Interviewer: The target is the dsRNA-binding fold domain of endoribonuclease Dicer homolog 1 from Oryza sativa subsp. japonica: AVGLIHFYCSQLPSDRYSILHPEFIMQKYEKPGGSVEYSCKLQLPCNAPFEKLEGPICSSIRLAQQAVCLAACKKLHEMGAFTDTLLPDRGSGEGE

The starting minibinder is: SPEMKRRAIEIATAMVELARSIVRRNGPGSEVGRIAMRDVGETMRDAMEVIRAEEAKEAAANS

A model of the two together, with the target as the first chain:
Amino acid sequence: AVGLIHFYCSQLPSDRYSILHPEFIMQKYEKPGGSVEYSCKLQLPCNAPFEKLEGPICSSIRLAQQAVCLAACKKLHEMGAFTDTLLPDRGSGEGE
Amino acid sequence: SPEMKRRAIEIATAMVELARSIVRRNGPGSEVGRIAMRDVGETMRDAMEVIRAEEAKEAAANS
């Protein structure tokens, strides 16, 4: 899911001649008994349709990142965001 | 932990379902479709590593 989020952010318009990218904030939770769990918070660029999302608790940093990106991808996909290009063949604005 | 293993499986499954939907919409040769399929591989790898690590912890605790 991480790659799709980077792809989406790279498609966003930028006024600064740079590629926009996601930010990830990892939270670490130490449980009684010494085990460690993680959650990841995703921050998208300000011109994305939403700017923050918190992911579920996972037992690895990598999977926590995958999980928050997956949740974001589901939302973006429902909004119609995952296309290479939006060609105007009659789909303009309908059925987003 | 059985819950963390279950969650890893659930995440991998959901990634596959998402990628199938993206490929259906855009075609298997599309750039976004290729990225989605690569993400399936990476998510599956990360999920399997969690599952193996949780099983190793359980085996060590039982010995």

Designer: All the structures and binding effects we discuss are computed, and none is measured.

Interviewer: The first mutant is S21L/S30R/D39V/V50H. Binder Ser21 hydrogen-bonds to target His77, Ser30 grazes target Asp84, Asp39 hydrogen-bonds to the backbone of target Ala1, Gly3 and Leu4, and Val50 rests on target Leu63. Is the effect on affinity enhancing, neutral or detrimental?

Designer: Strongly detrimental, by prediction, so the starting design remains the parent. No reliable binding pose emerges. Valine cannot make the side-chain hydrogen bonds of Asp39, which is a plausible cause, but any of the four substitutions could contribute.

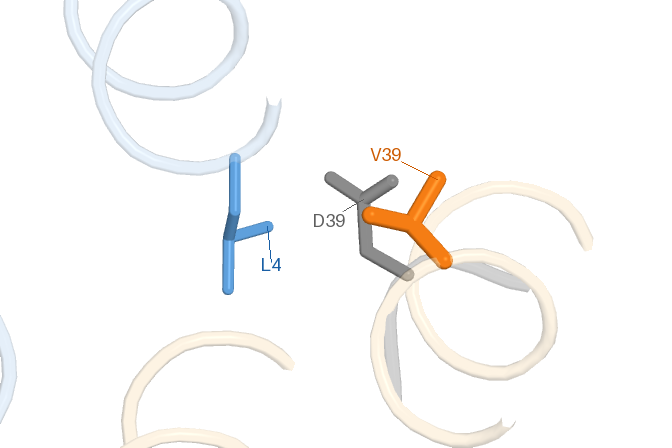
D39V near target Leu4, with the old binder overlaid on the new pose, the old side chain gray, the new one orange and the target residue blue. Only one of the repeated predictions is pictured each time, with dashes for its possible hydrogen bonds; only those that persist from model to model count as bonds in the text.

Interviewer: In E3M/A14D/E31R/A47S, binder Glu3 has no lasting contact, Ala14 brushes target Leu70 and Lys74, Glu31 meets target Phe7 and Asp84, and Ala47 grazes target Leu63. Does the binder attach better afterward?

Designer: Yes, it is predicted to attach better, and this becomes the parent. Asp14 lies against target Leu70 and Lys74, forming a salt bridge with the lysine. Arg31 only skims target Phe7, but the change removes a negative charge beside target Asp84. Better charge matching probably helps, though neither substitution can be credited alone.

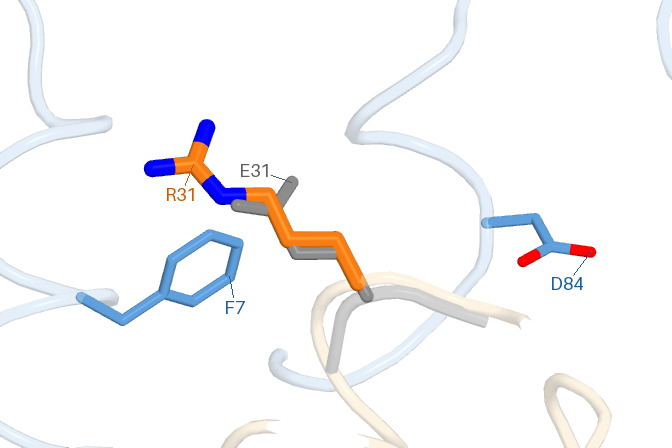
E31R with target Phe7 and Asp84.

Interviewer: Binder Ala12 has no consistent contact with the target. What is the net effect of A12G?

Designer: A net gain in predicted binding, so it carries forward. Gly12 has no consistent contact either, and binder Ile35 loses its packing against target Gly3. The contacts do not explain this gain.

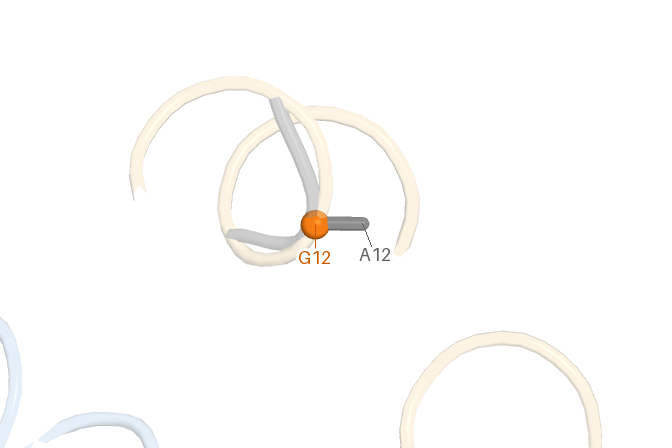
A12G, with no target residue near enough to be drawn.

Interviewer: Binder Ile35, in the second helix, sits against target Leu4 and Phe7. Does I35L weaken binding?

Designer: No, it slightly strengthens modelled binding and joins the parent. Leu35 keeps both partners. Binder Asp39 gains packing against target Leu4, while binder Ile22 and Arg31 lose theirs with target Leu4 and Phe7, respectively. Leucine's different branching may fit this hydrophobic patch a little better.

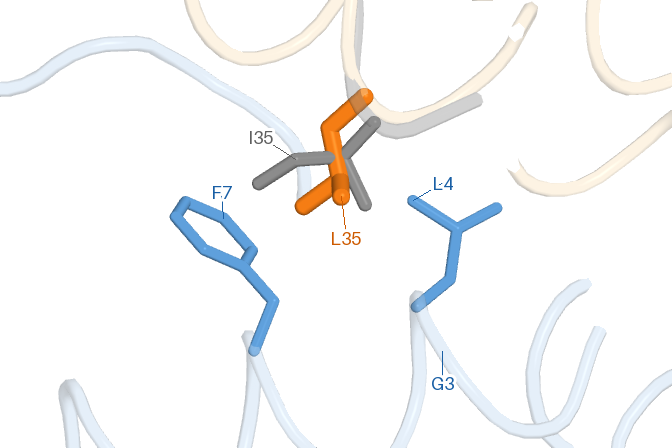
I35L with target Gly3, Leu4 and Phe7.

Interviewer: Binder Thr43 hydrogen-bonds to target Gln66 and the backbone of target Ala1. How does T43S affect the thermodynamic favourability of binding?

Designer: It is essentially unaffected in the prediction, and the parent keeps threonine. Ser43 makes only glancing contact with those partners, while binder Asp14 picks up target Leu70 and binder Ile22 regains target Leu4. These gains may offset the loss.

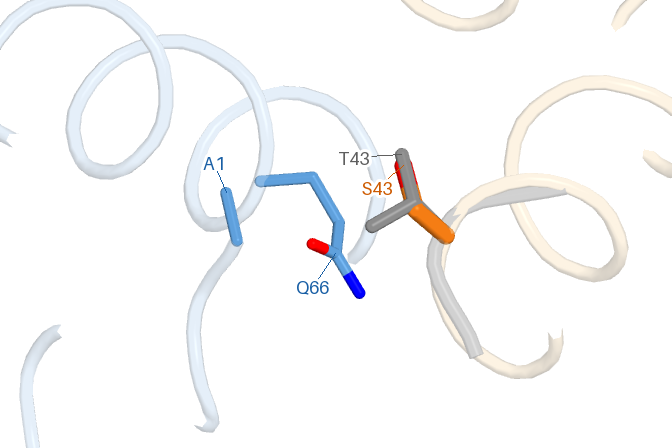
T43S with target Ala1 and Gln66.

Interviewer: D39K replaces the binder aspartate that hydrogen-bonds to the backbone of target Ala1, Gly3 and Leu4. Would this mutant be preferred over the parent?

Designer: No, the parent is predicted to bind far better and stays. Lys39 finds no stable contact, and the binder adopts a different pose. Backbone NH groups at the start of a helix welcome a carboxylate, whereas lysine is positive and cannot accept their hydrogen bonds. The substitution probably removes an anchor.

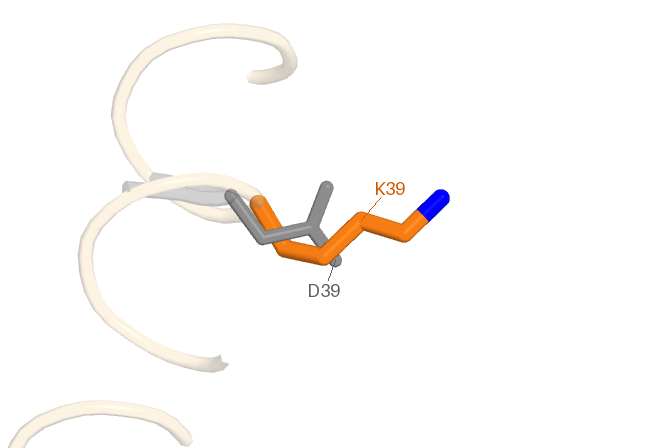
D39K, with the old binder overlaid on the new pose and no target residue near enough to be drawn.

Interviewer: Next is A8M/L18W/N26Y/D46W. Binder Ala8 brushes target Leu63, Leu18 lies against target Cys73 and His77, Asn26 hydrogen-bonds to the backbone of target Phe82, and Asp46 contacts target Arg62 and Gln66. How would you classify the effect on affinity?

Designer: As strongly detrimental in the prediction, so the parent stands. The mutant has no dependable pose. Four larger side chains may overcrowd the interface, but their effects cannot be separated.

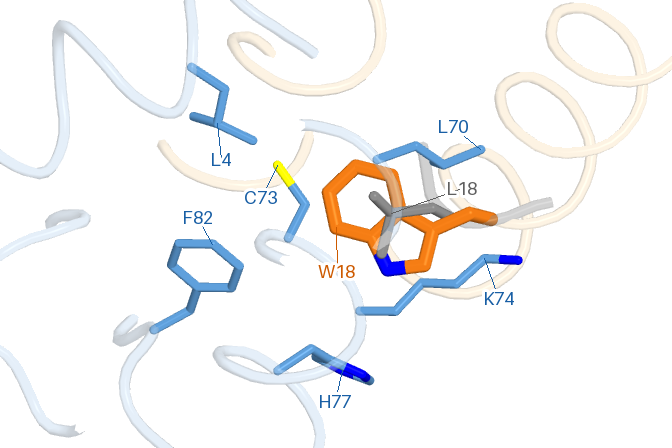
L18W with target Leu4, Leu70, Cys73, Lys74, His77 and Phe82.

Interviewer: Binder Asp46 rests against target Arg62 and hydrogen-bonds to target Gln66. With D46V alone, does the binder attach better?

Designer: No, it is expected to attach about as before, so aspartate stays. Val46 contacts target Arg62, Leu63 and Gln66 without the hydrogen bond. Binder Glu42 gains a salt bridge to target Arg62, while binder Thr43 loses packing against target Gln66. The exchanges seem to balance.

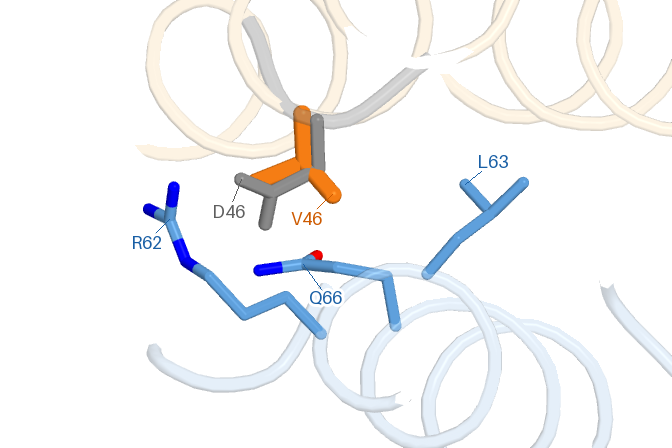
D46V with target Arg62, Leu63 and Gln66.

Interviewer: Consider R7W/L35I/D39L/D46V. Binder Arg7 touches target Pro56 and hydrogen-bonds to the backbone of target Ile57. Leu35 covers target Leu4 and Phe7, Asp39 holds the start of the target's first helix, and Asp46 meets target Arg62 and Gln66. What is the net effect?

Designer: A large net loss in computed binding, leaving the parent unchanged. No convincing pose is found. I suspect D39L, since Val46 is tolerated alone, Ile35 is only slightly worse than leucine, and every mutant so far lacking Asp39 fares badly. Trp7 could also contribute.

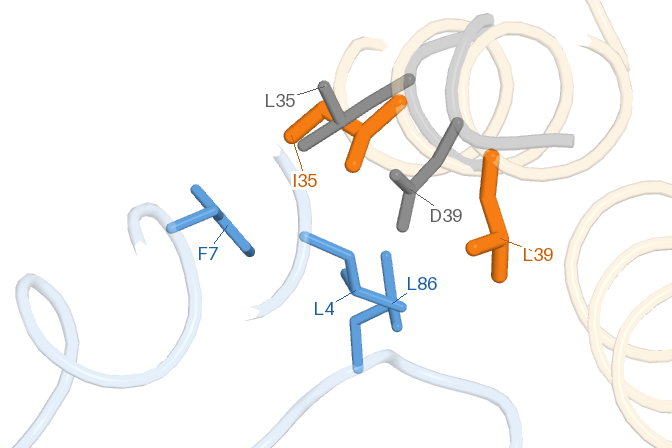
D39L and L35I with target Leu4, Phe7 and Leu86, the old binder overlaid on the new pose.

Interviewer: R7F changes only the binder arginine beside target Pro56 and Ile57. Does it weaken binding?

Designer: Yes, slightly, according to the prediction, so arginine stays. Phe7 of the binder lies against target Pro56, Cys58 and Ala67 but lacks the hydrogen bond. Packing shifts elsewhere too: binder Met4 loses target Ile57, binder Ile22 replaces Leu35 against target Leu4, and binder Arg31 reaches target Leu86. The new contacts may not quite repay those lost.

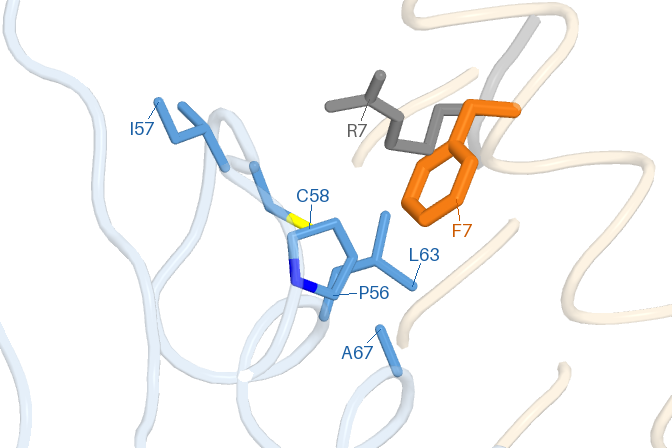
R7F with target Pro56, Ile57, Cys58, Leu63 and Ala67.

Interviewer: D46Y puts a ring where binder Asp46 meets target Arg62 and Gln66. What happens to the favourability of binding?

Designer: It is about the same as modelled, and the parent is retained. Tyr46 hydrogen-bonds to target Arg62 and also rests on target Leu63 and Gln66. Some packing is gained elsewhere, but binder Ser21 loses packing and binder Arg25 a hydrogen bond, both with target His77. Since aspartate, valine and tyrosine fare alike, position 46 appears permissive.

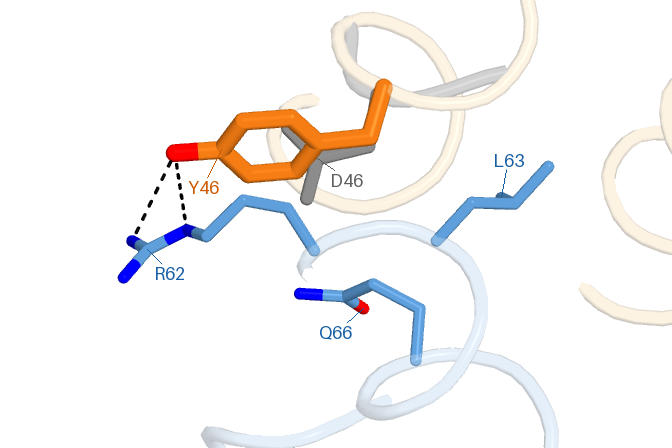
D46Y with target Arg62, Leu63 and Gln66.

Interviewer: R7V shortens the binder side chain that reaches target Pro56 and Ile57. Would it be preferred over the parent?

Designer: No, neither is predicted to bind better, so the parent continues. Val7 merely skims target Ile57 and Cys58. Binder Arg25 loses a hydrogen bond to target His77, and binder Leu35 loses target Leu4. The Arg7 hydrogen bond thus looks dispensable, and phenylalanine's small penalty may instead reflect its bulky ring.

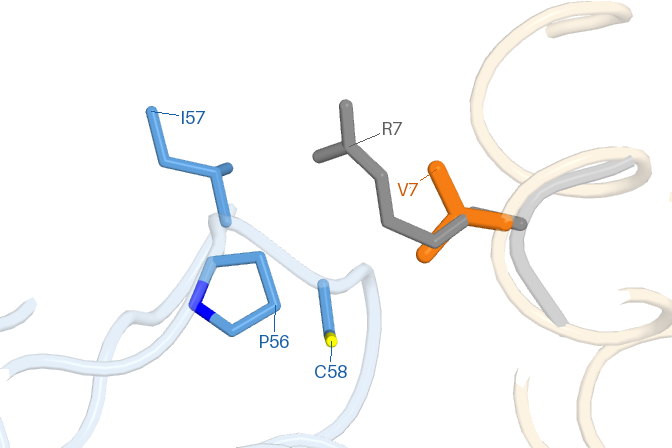
R7V with target Pro56, Ile57 and Cys58.

Interviewer: In R7M/I11M/I22Q/V32H, binder Arg7 starts beside target Pro56 and Ile57, Ile11 against target Leu63 and Ala67, Ile22 against target His77 and Phe82, and Val32 against target Phe7, Phe82 and Thr83. Enhancing, neutral or detrimental?

Designer: Severely detrimental to predicted affinity, so none is kept. The binder cannot be placed with confidence. Gln22 and His32 bring polar groups to positions that face the target's aromatic rings, which may spoil hydrophobic packing, although neither is examined alone.

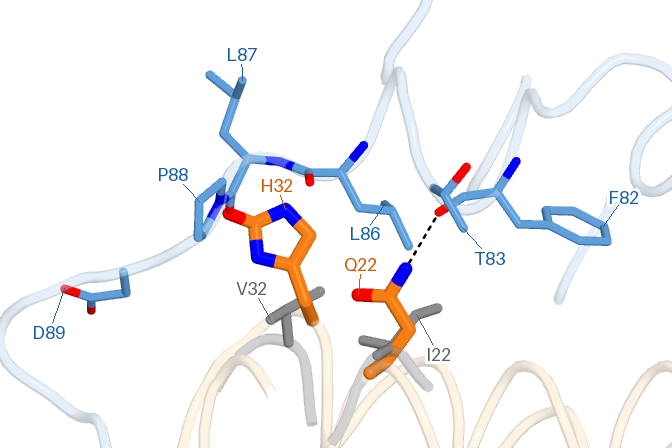
V32H and I22Q with target Phe82, Thr83, Leu86, Leu87, Pro88 and Asp89, the old binder overlaid on the new pose.

Interviewer: Binder Arg31 hydrogen-bonds through its backbone to target Asp84. Does the binder attach better after R31T?

Designer: No, about as before in the prediction, and Arg31 remains. Thr31 keeps that bond, though binder Leu35 loses packing against target Leu4. A positive charge seems unnecessary here. If E31R helps in the earlier mutant, it probably does so by removing repulsion.

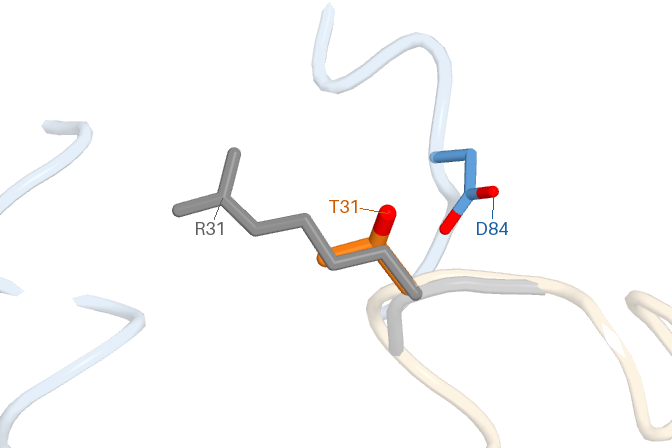
R31T with target Asp84.

Interviewer: Take R7Q/I11N/V32M/L35M. Binder Arg7 contacts target Pro56 and Ile57, Ile11 covers target Leu63 and Ala67, Val32 meets target Phe7, Phe82 and Thr83, and Leu35 meets target Leu4 and Phe7. What is the net effect on binding?

Designer: A large predicted loss, so the parent holds. Gln7 hydrogen-bonds to target Ser59, and Asn11 to target Gln66 and the backbone of target Leu63. Met32 now lies against target Leu4 and Phe82, Met35 keeps only target Phe7, and binder Met4 loses target Ile57 and Cys58. The new hydrogen bonds may be poor compensation for disturbed hydrophobic packing, but no single substitution can be blamed.

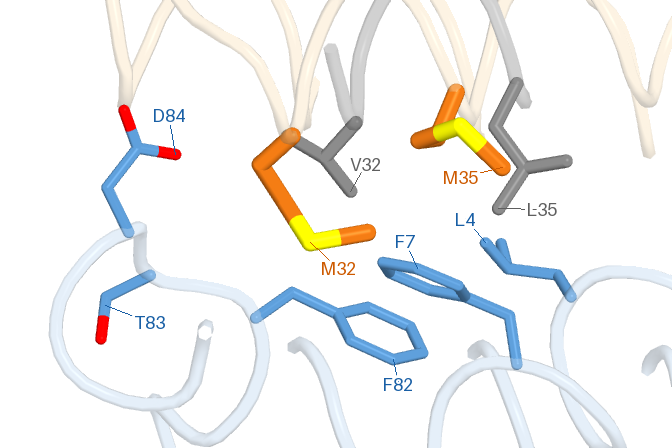
V32M and L35M with target Leu4, Phe7, Phe82, Thr83 and Asp84.

Interviewer: S47A restores the original alanine where binder Ser47 grazes target Leu63. Does it weaken binding?

Designer: No, computed binding looks unaffected, and serine stays. Ala47 touches target Leu63 just as lightly, while binder Met4 loses target Ile57. This suggests that A47S contributes little to the gain it accompanies.

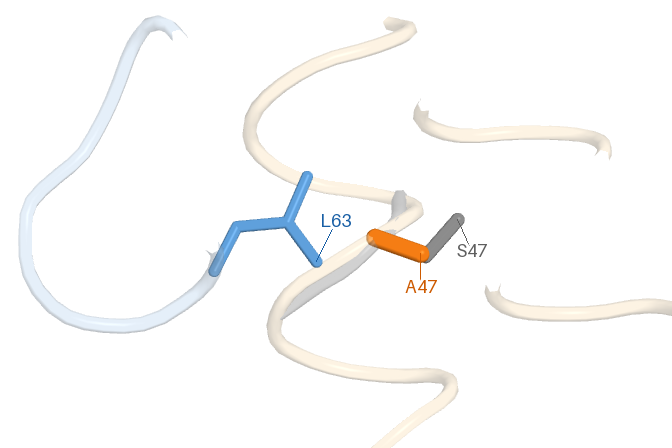
S47A with target Leu63.

Interviewer: Which design is best overall?

Designer: The one carrying E3M/A12G/A14D/E31R/I35L/A47S, which has a confidently modelled interface and is predicted to bind far better than the start: SPMMKRRAIEIGTDMVELARSIVRRNGPGSRVGRLAMRDVGETMRDSMEVIRAEEAKEAAANS

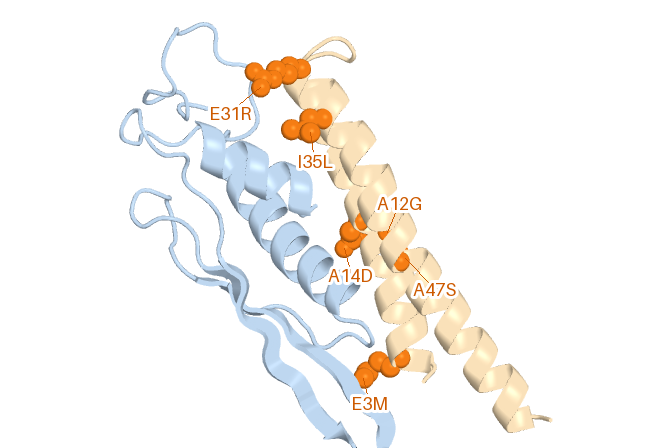
The final complex, with the target pale blue, the binder pale orange and the side chains that differ from the start as orange spheres.

Interviewer: What does this target want from a binder?

Designer: The predictions favor two helices presenting a fitted hydrophobic face and a polar anchor. The clearest anchor is binder Asp39, accepting backbone hydrogen bonds at the start of the target's first helix. Around it they favor aliphatic binder residues: Ile11 on target Leu63 and Ala67, Leu18 and Ile22 around target His77, Val32 on target Phe7 and Phe82, and Leu35 on target Leu4 and Phe7. Of these, only position 35 is varied alone, with leucine slightly ahead of isoleucine.

They also seem to favor an acid at binder position 14, facing target Lys74, and none at position 31, beside target Asp84, though those changes arrive together. Binder Gly12 is favored for reasons the contacts leave unclear. Binder positions 7, 43, 46 and 47 tolerate some variation.

The things to avoid are replacing Asp39, enlarging several interface residues at once, and swapping hydrophobic contacts for polar ones. Extra hydrogen bonds alone do not ensure better predicted binding.